A single glutamate is the only charged residue in a stretch of strand and loops on a bacterial lipoprotein with an SmpA/OmlA domain. That stretch is our target site, and the binder is a 121-residue nanobody, numbered sequentially along its chain.

Target sequence: MRRFAIAGALALLCACVTVGNKFDPAKADQLTPGTSTIADATRLLGPISAETNMPDGTKLLQWQYSRGTAVGTGSGAHMAILFDTQGRMVRIAHRSTTKVH

Starting nanobody: EVQLVESGGGTVQPGGSLRLSCEVSGTTFDILSMGWDRQAPGKQRELVATISDDGSIKYADSVKGRFAISRDKDKNTVYLEMNNLKPEDTAVYYCDVKTYDRRFGITTRSWGQGTQVTVSS

Predicted complex (target, then binder):
Amino acid sequence: MRRFAIAGALALLCACVTVGNKFDPAKADQLTPGTSTIADATRLLGPISAETNMPDGTKLLQWQYSRGTAVGTGSGAHMAILFDTQGRMVRIAHRSTTKVH
Amino acid sequence: EVQLVESGGGTVQPGGSLRLSCEVSGTTFDILSMGWDRQAPGKQRELVATISDDGSIKYADSVKGRFAISRDKDKNTVYLEMNNLKPEDTAVYYCDVKTYDRRFGITTRSWGQGTQVTVSS
């Protein structure tokens, strides 16, 4: 959605809503598969939004946030990183950014 | 997929009270537990309280006797009554939900965006 149709609204036109904890996805480039730990990832990206425990003992950790304005613009990011049974980084399973103009 | 909407935060004086709520939606998975974590500036996120599907409750030692967790199963909503608040309780409070996908045996723990609680004189 590009914008909300709000007739005659004058107050708080620049109001912003953030869902989740904003993080810099580029900091994930400082992580090293096989070496970096869950603690390293949370130090760089902040608190996780979800932790999924797989039957094989691996964990998928996710960070996400979104930010929108009253005029319908917005941005966000989603990062998913897979960790092995030892808590060592396996790989980035998903990364994306979104922008709504 | 799982959506968590927290509310009820704010600023209060020491000794004050707040009631947090979190509505869980957007999931058909089994909800194993609902609860609250918090994170103060420069600190790690820590468990505050949790209520399991069977009704069993756990509290962090630092909040026992002051905080009360409850839930409304019909609304998939968890509440935290915070009484006798202290400056040390200042933090972002996160709704914490554990779900189970019985099709694949997958457990997911999800946190909301957080609601700020500030206790200051």
């Amino acid at each position: 959605m590009r914008r909300f149709a709000i007739a005659g609204a004058l107050a708080l036109l620049c109001a912003c809503v953030t869902v989740g904890n904003k993080f810099d996805p580029a900091k994930a480039d400082q992580l090293t598969p096989g070496t970096s730990t869950i603690a390293d990832a949370t130090r760089l990206l902040g608190p996780i939004s979800a932790e999924t425990n797989m039957p094989d003992g691996t964990k998928l950790l996710q960070w996400q946030y979104s930010r929108g304005t009253a005029v319908g613009t917005g941005s966000g990011a989603h990062m998913a990183i897979l960790f092995d049974t030892q808590g060592r980084m396996v790989r980035i399973a998903h990364r994306s950014t979104t922008k709504v103009h | 997929e799982v959506q968590l909407v927290e509310s009820g935060g704010g600023t209060v004086q020491p000794g004050g009270s707040l009631r947090l709520s979190c509505e869980v939606s957007g999931t058909t998975f089994d909800i194993l537990s609902m609860g609250w974590d918090r994170q103060a500036p420069g600190k790690q996120r820590e468990l505050v309280a949790t209520i399991s599907d069977d009704g069993s409750i756990k509290y962090a030692d630092s909040v026992k006797g002051r905080f009360a967790i409850s839930r409304d199963k019909d609304k998939n909503t968890v509440y935290l009554e915070m009484n006798n608040l202290k400056p040390e309780d200042t933090a972002v409070y996160y709704c914490d939900v554990k779900t189970y996908d019985r099709r694949f045996g997958i457990t997911t723990r999800s946190w909301g965006q957080g609601t700020q609680v500030t206790v200051s004189s």

All structures and outcomes here are computed, so each verdict reflects a prediction and never an assay.

The starting interface resembles two paired strands. In the nanobody's CDR3, T107 and R109 form backbone hydrogen bonds with target N53 and E51, the glutamate, while T108 hydrogen-bonds to target T52. Framework W111 continues the pairing with target S49 and rests against I48, A50 and E51. Framework R45 bonds to the backbone of target I48, and framework Y94 to target N21.

Every substitution is in the nanobody, and each mutant is compared with the baseline, the best design so far.

Given S110V, the model expects improved binding. This CDR3 position only grazes target S49 and A50, before and after, so no new contact explains the gain. Valine favors an extended backbone and may steady the paired strand. V110 enters the baseline.

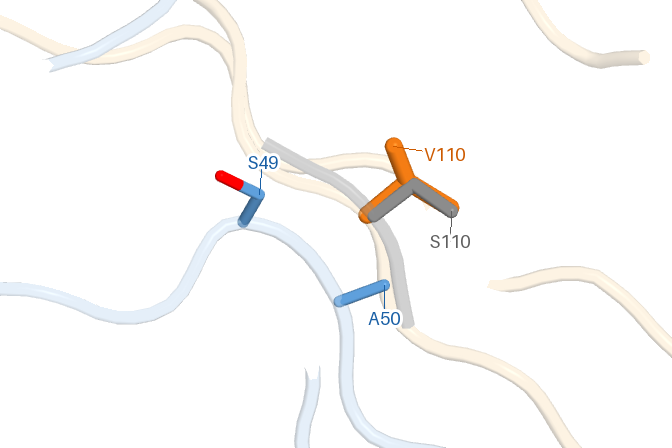
S110V beside target S49 and A50, with the old side chain in gray, the new one in orange and target residues in blue. Each close-up shows one of several predicted models, with close polar atoms joined by dashes; some don't hold up in repeat predictions, and the text doesn't count them.

With T107E and R109K together, predicted binding is better. The backbone bonds from 107 to target N53 and from 109 to target E51 persist. The contacts do not reveal the source of the gain, and neither substitution can be credited alone. Both are carried forward.

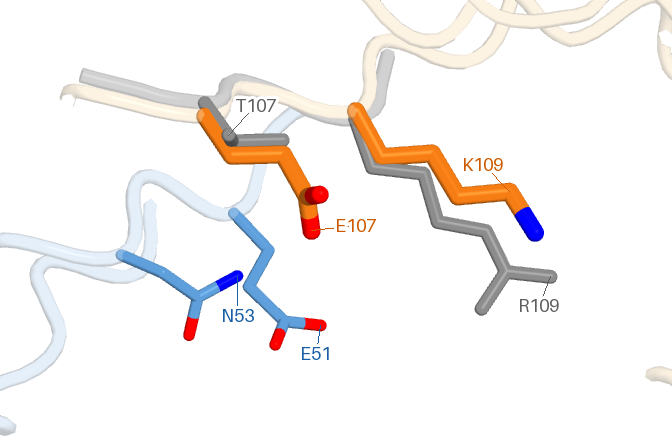
T107E and R109K with target E51 and N53.

V110P is likely to be severely detrimental to binding. Where valine brushed target S49 and A50, the model can no longer place the nanobody reliably. Proline lacks an amide hydrogen and restricts the backbone, which plausibly disrupts the strand between K109 and W111. Valine stays.

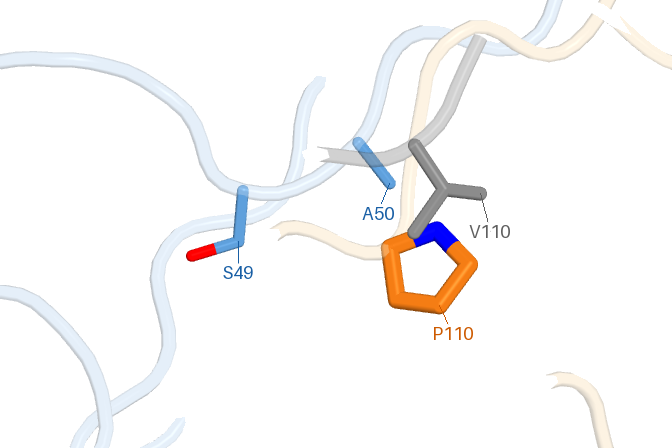
V110P laid onto the earlier pose, with target S49 and A50.

The reversion V110S is classed as reducing predicted affinity. Serine keeps the faint contact with target S49 and A50. Farther away, nanobody Y94 loses its hydrogen bond and packing with target N21, and nanobody Q113 gains a backbone hydrogen bond to that residue. Valine thus beats serine in two backgrounds, and it remains.

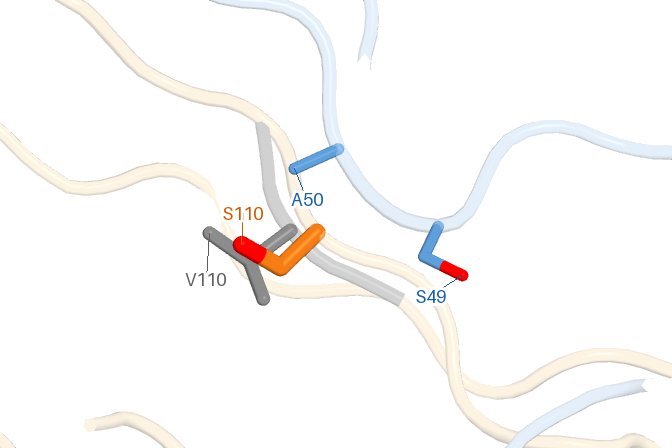
V110S with target S49 and A50.

For G105L, the model expects essentially unaltered binding. Glycine and leucine both merely skim target N53 and P55. A larger hydrophobic side chain seems to find little to bury itself against at this CDR3 position, and the baseline keeps glycine.

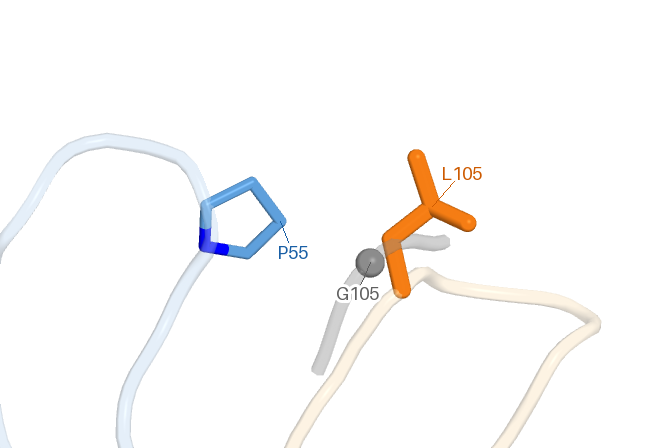
G105L near target P55.

The I106T mutant is predicted to bind about as well as the baseline. Isoleucine lightly touches target T52, N53 and P55, whereas threonine packs against T52 and M54. Nanobody Y94 meanwhile loses its packing with target N21, so the changes may cancel. Threonine is not adopted.

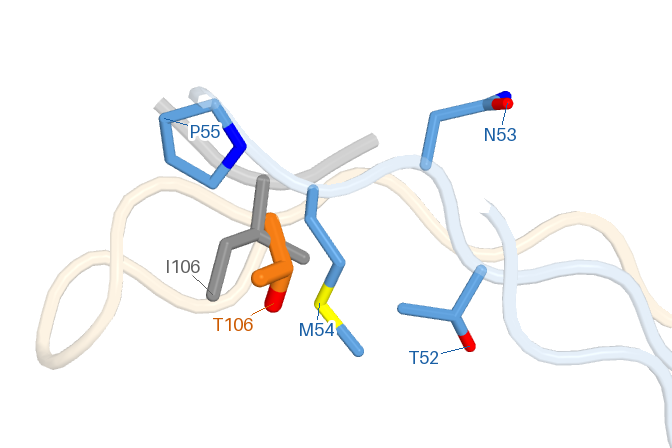
I106T with target T52, N53, M54 and P55.

Combining K109R with V110T probably harms binding. Arginine keeps the backbone bond to target E51, and threonine sits as loosely by target S49 and A50 as valine does. Threonine has valine's shape with added polarity, which could matter, but the contacts give no explanation and the two effects cannot be separated. K109 and V110 stay.

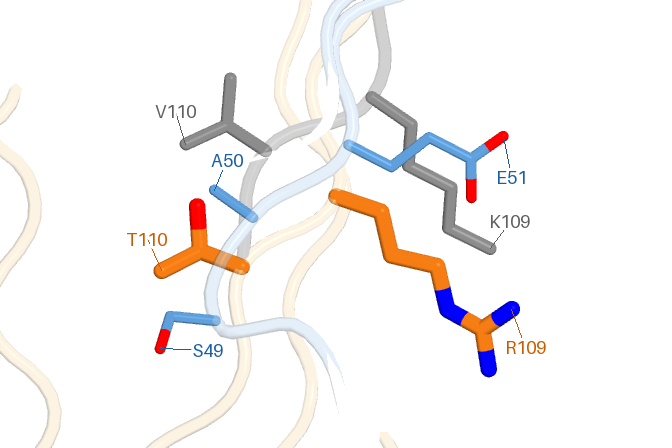
K109R and V110T with target S49, A50 and E51.

I106L falls in the neutral class for predicted affinity. Leucine turns isoleucine's glancing contacts into packing against target T52, M54 and P55, but nanobody Y94 loses both its hydrogen bond and its packing with target N21. A local gain may again be offset at the far end of the interface. The baseline is unchanged.

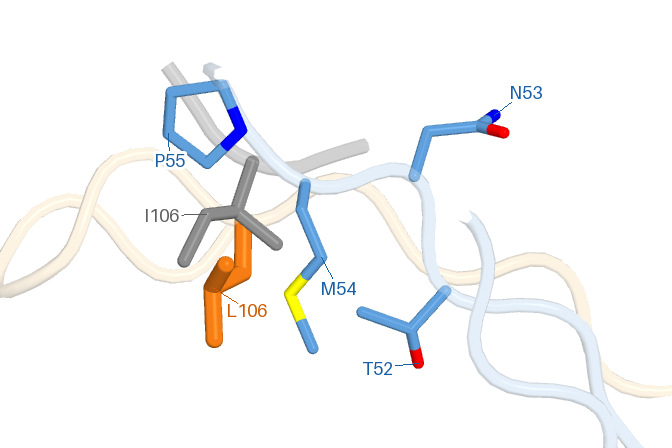
I106L with target T52, N53, M54 and P55.

Given E107L, the model expects greatly diminished binding. Glutamate pairs with target N53 through the backbone, which leucine could do in principle, yet the mutant has no dependable docked arrangement. The side chain evidently matters too, perhaps because this position suits a polar group. Glutamate is retained.

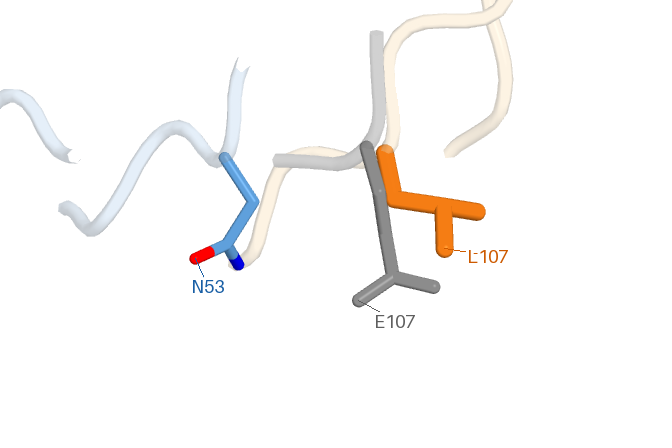
E107L laid onto the earlier pose, with target N53.

With E107D, predicted binding is about the same. Aspartate preserves the negative charge and the backbone pairing, and adds a hydrogen bond to target N53. An extra bond need not bring a net gain, since polar groups give up water to form it. E107 stays, though either acid appears acceptable.

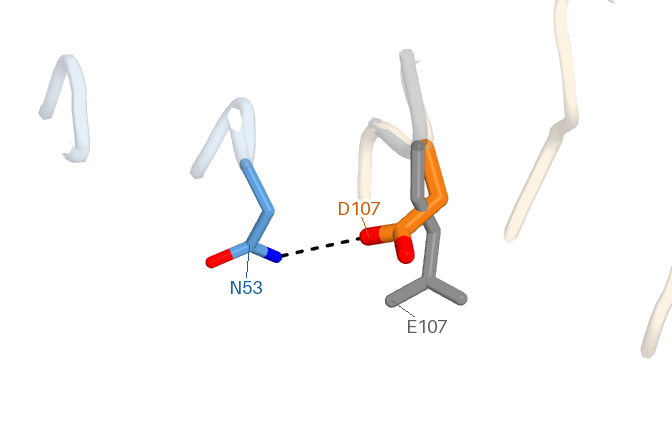
E107D with target N53.

F104T with T108S is likely to weaken binding. Position 104 is only marginally in touch with target P55 either way. At 108, serine keeps the hydrogen bond to target T52 but loses threonine's packing against it. The missing methyl group is a reasonable suspect, although F104T may contribute. Neither is kept.

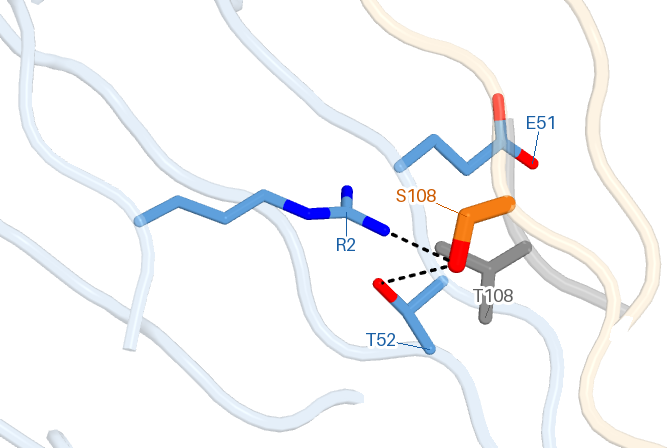
T108S with target R2, E51 and T52.

The pair T108I and V110S is classed as sharply reducing predicted affinity. No credible complex emerges to compare with the baseline's contacts at target S49, A50 and T52. V110S alone does less damage in this same baseline, which implicates isoleucine in the additional loss, plausibly because it has no hydroxyl to offer target T52. Both are discarded.

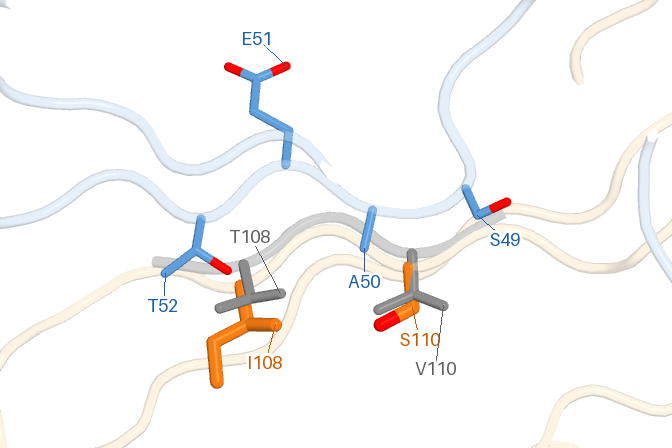
T108I and V110S laid onto the earlier pose, with target S49, A50, E51 and T52.

For I106Y, the model expects stronger binding. Isoleucine's light touch gives way to packing against target T52, M54 and P55, with no loss seen elsewhere. A broad aromatic ring is well suited to lying on methionine and proline. Leucine reaches the same residues without benefit, so the advantage may come from the ring, from keeping nanobody Y94 on target N21, or from both. Y106 joins the baseline.

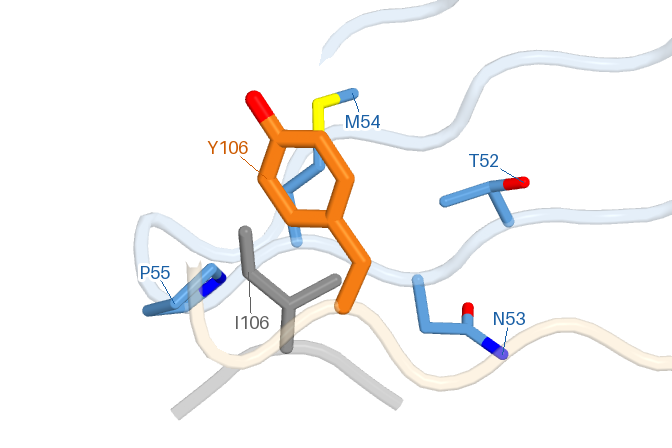
I106Y with target T52, N53, M54 and P55.

The D53N mutant, altered in the nanobody's CDR2, is predicted to bind much like the baseline. Neither aspartate nor asparagine makes lasting contact with the target, so removing this charge presumably leaves the interface undisturbed. The nanobody keeps D53.

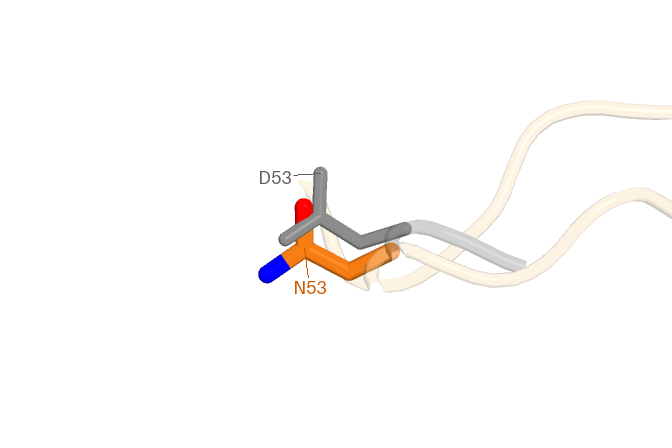
D53N in the nanobody, with no target residue close enough to be drawn.

Y106V together with T108H is likely to be detrimental to binding. Valine still packs against target M54 but gives up tyrosine's contacts with T52 and P55. Histidine retains both the hydrogen bond and the packing with target T52. The visible loss is at 106, though a cost from histidine cannot be excluded. The baseline stands.

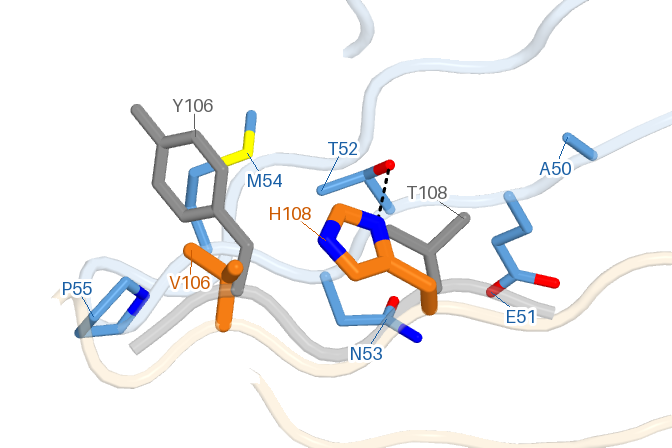
Y106V and T108H with the target stretch from A50 to P55.

E107N with T108N belongs among the mutants that lower predicted affinity. The backbone bond from 107 to target N53 survives, as does the hydrogen bond from 108 to target T52, but the packing against T52 disappears. This echoes serine at 108, although the loss of charge at 107 could also be responsible. Neither is carried forward.

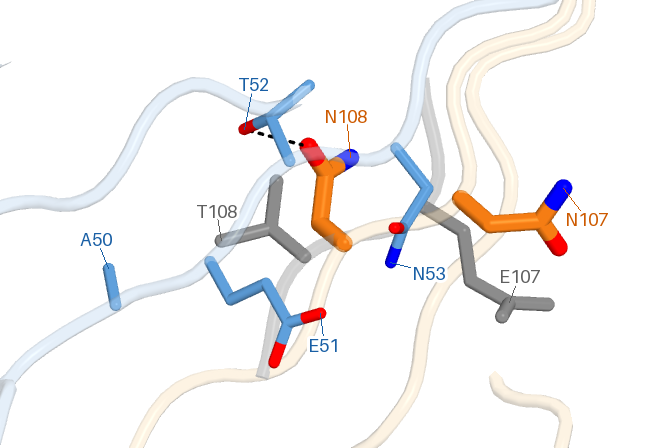
E107N and T108N with target A50, E51, T52 and N53.

Given G105L and T108K, the model expects much weaker binding. Leucine just grazes target P55. Lysine forfeits threonine's hydrogen bond and packing with target T52 and only brushes A50, E51, T52 and Q62, while nanobody Y106 loses its packing on target M54 and P55. Since G105L was neutral in an earlier baseline, the long, charged lysine is the likelier cause. Both are dropped.

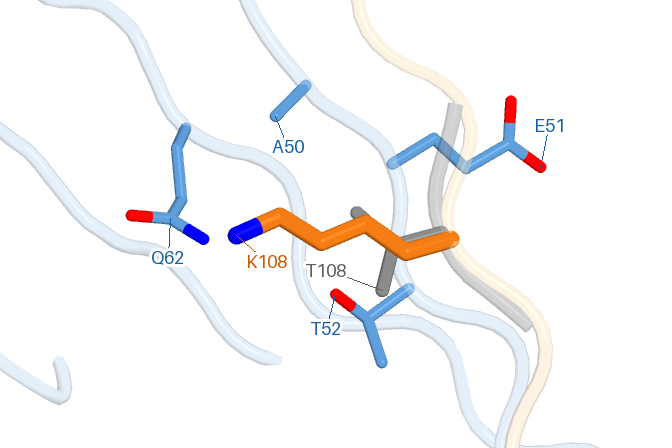
T108K with target A50, E51, T52 and Q62.

With E107H and K109E, predicted binding is far worse. The baseline's backbone bonds to target N53 and E51 give way to a complex the model cannot settle on. A glutamate at 109 might repel target E51, and histidine removes the acid at 107, but neither effect is isolated. E107 and K109 remain.

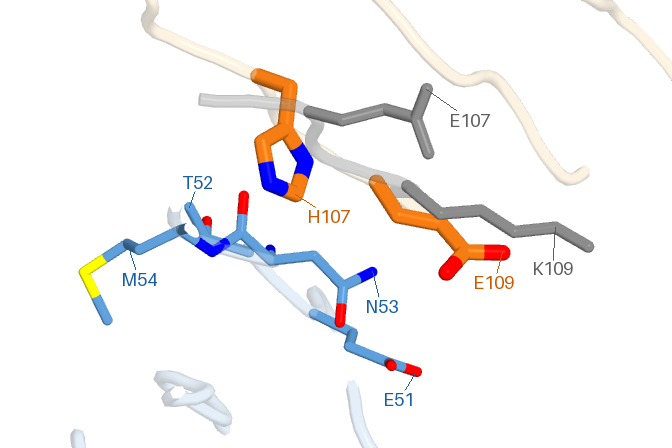
E107H and K109E laid onto the earlier pose, with target E51, T52, N53 and M54.

The best design overall carries I106Y, T107E, R109K and S110V, all in CDR3. Its predicted binding is far better than that of the starting nanobody, with moderate confidence in the modelled interface.

Final nanobody: EVQLVESGGGTVQPGGSLRLSCEVSGTTFDILSMGWDRQAPGKQRELVATISDDGSIKYADSVKGRFAISRDKDKNTVYLEMNNLKPEDTAVYYCDVKTYDRRFGYETKVWGQGTQVTVSS

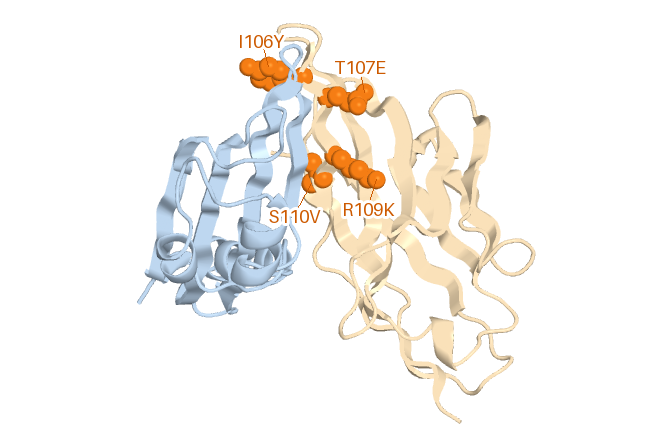
The whole final complex, with the target in pale blue, the nanobody in pale orange and side chains that differ from the start as orange spheres.

What the predictions favor for this target is a binder strand that pairs with its S49 to N53 segment through the backbones of positions 107, 109 and 111. The framework supports that pairing: W111 lies against target I48, A50 and E51, R45 and Y94 hydrogen-bond to target I48 and N21, and Q113 rests on target V19 and G20. These framework residues go unvaried, so their importance is inferred from contacts alone.

Along CDR3, the predictions favor tyrosine at 106 to cover target T52, M54 and P55, an acidic residue at 107, lysine at 109 and valine at 110. At 108 they favor threonine, which both hydrogen-bonds to and packs against target T52. Every mutant that replaces it fares worse, though each also carries a second substitution.

The clearest things to avoid are leucine at 107 and proline or serine at 110. Evidence from paired substitutions also argues against isoleucine or lysine at 108, and against histidine at 107 combined with glutamate at 109. Leucine at 105 and asparagine at the nanobody's position 53 offer no predicted advantage.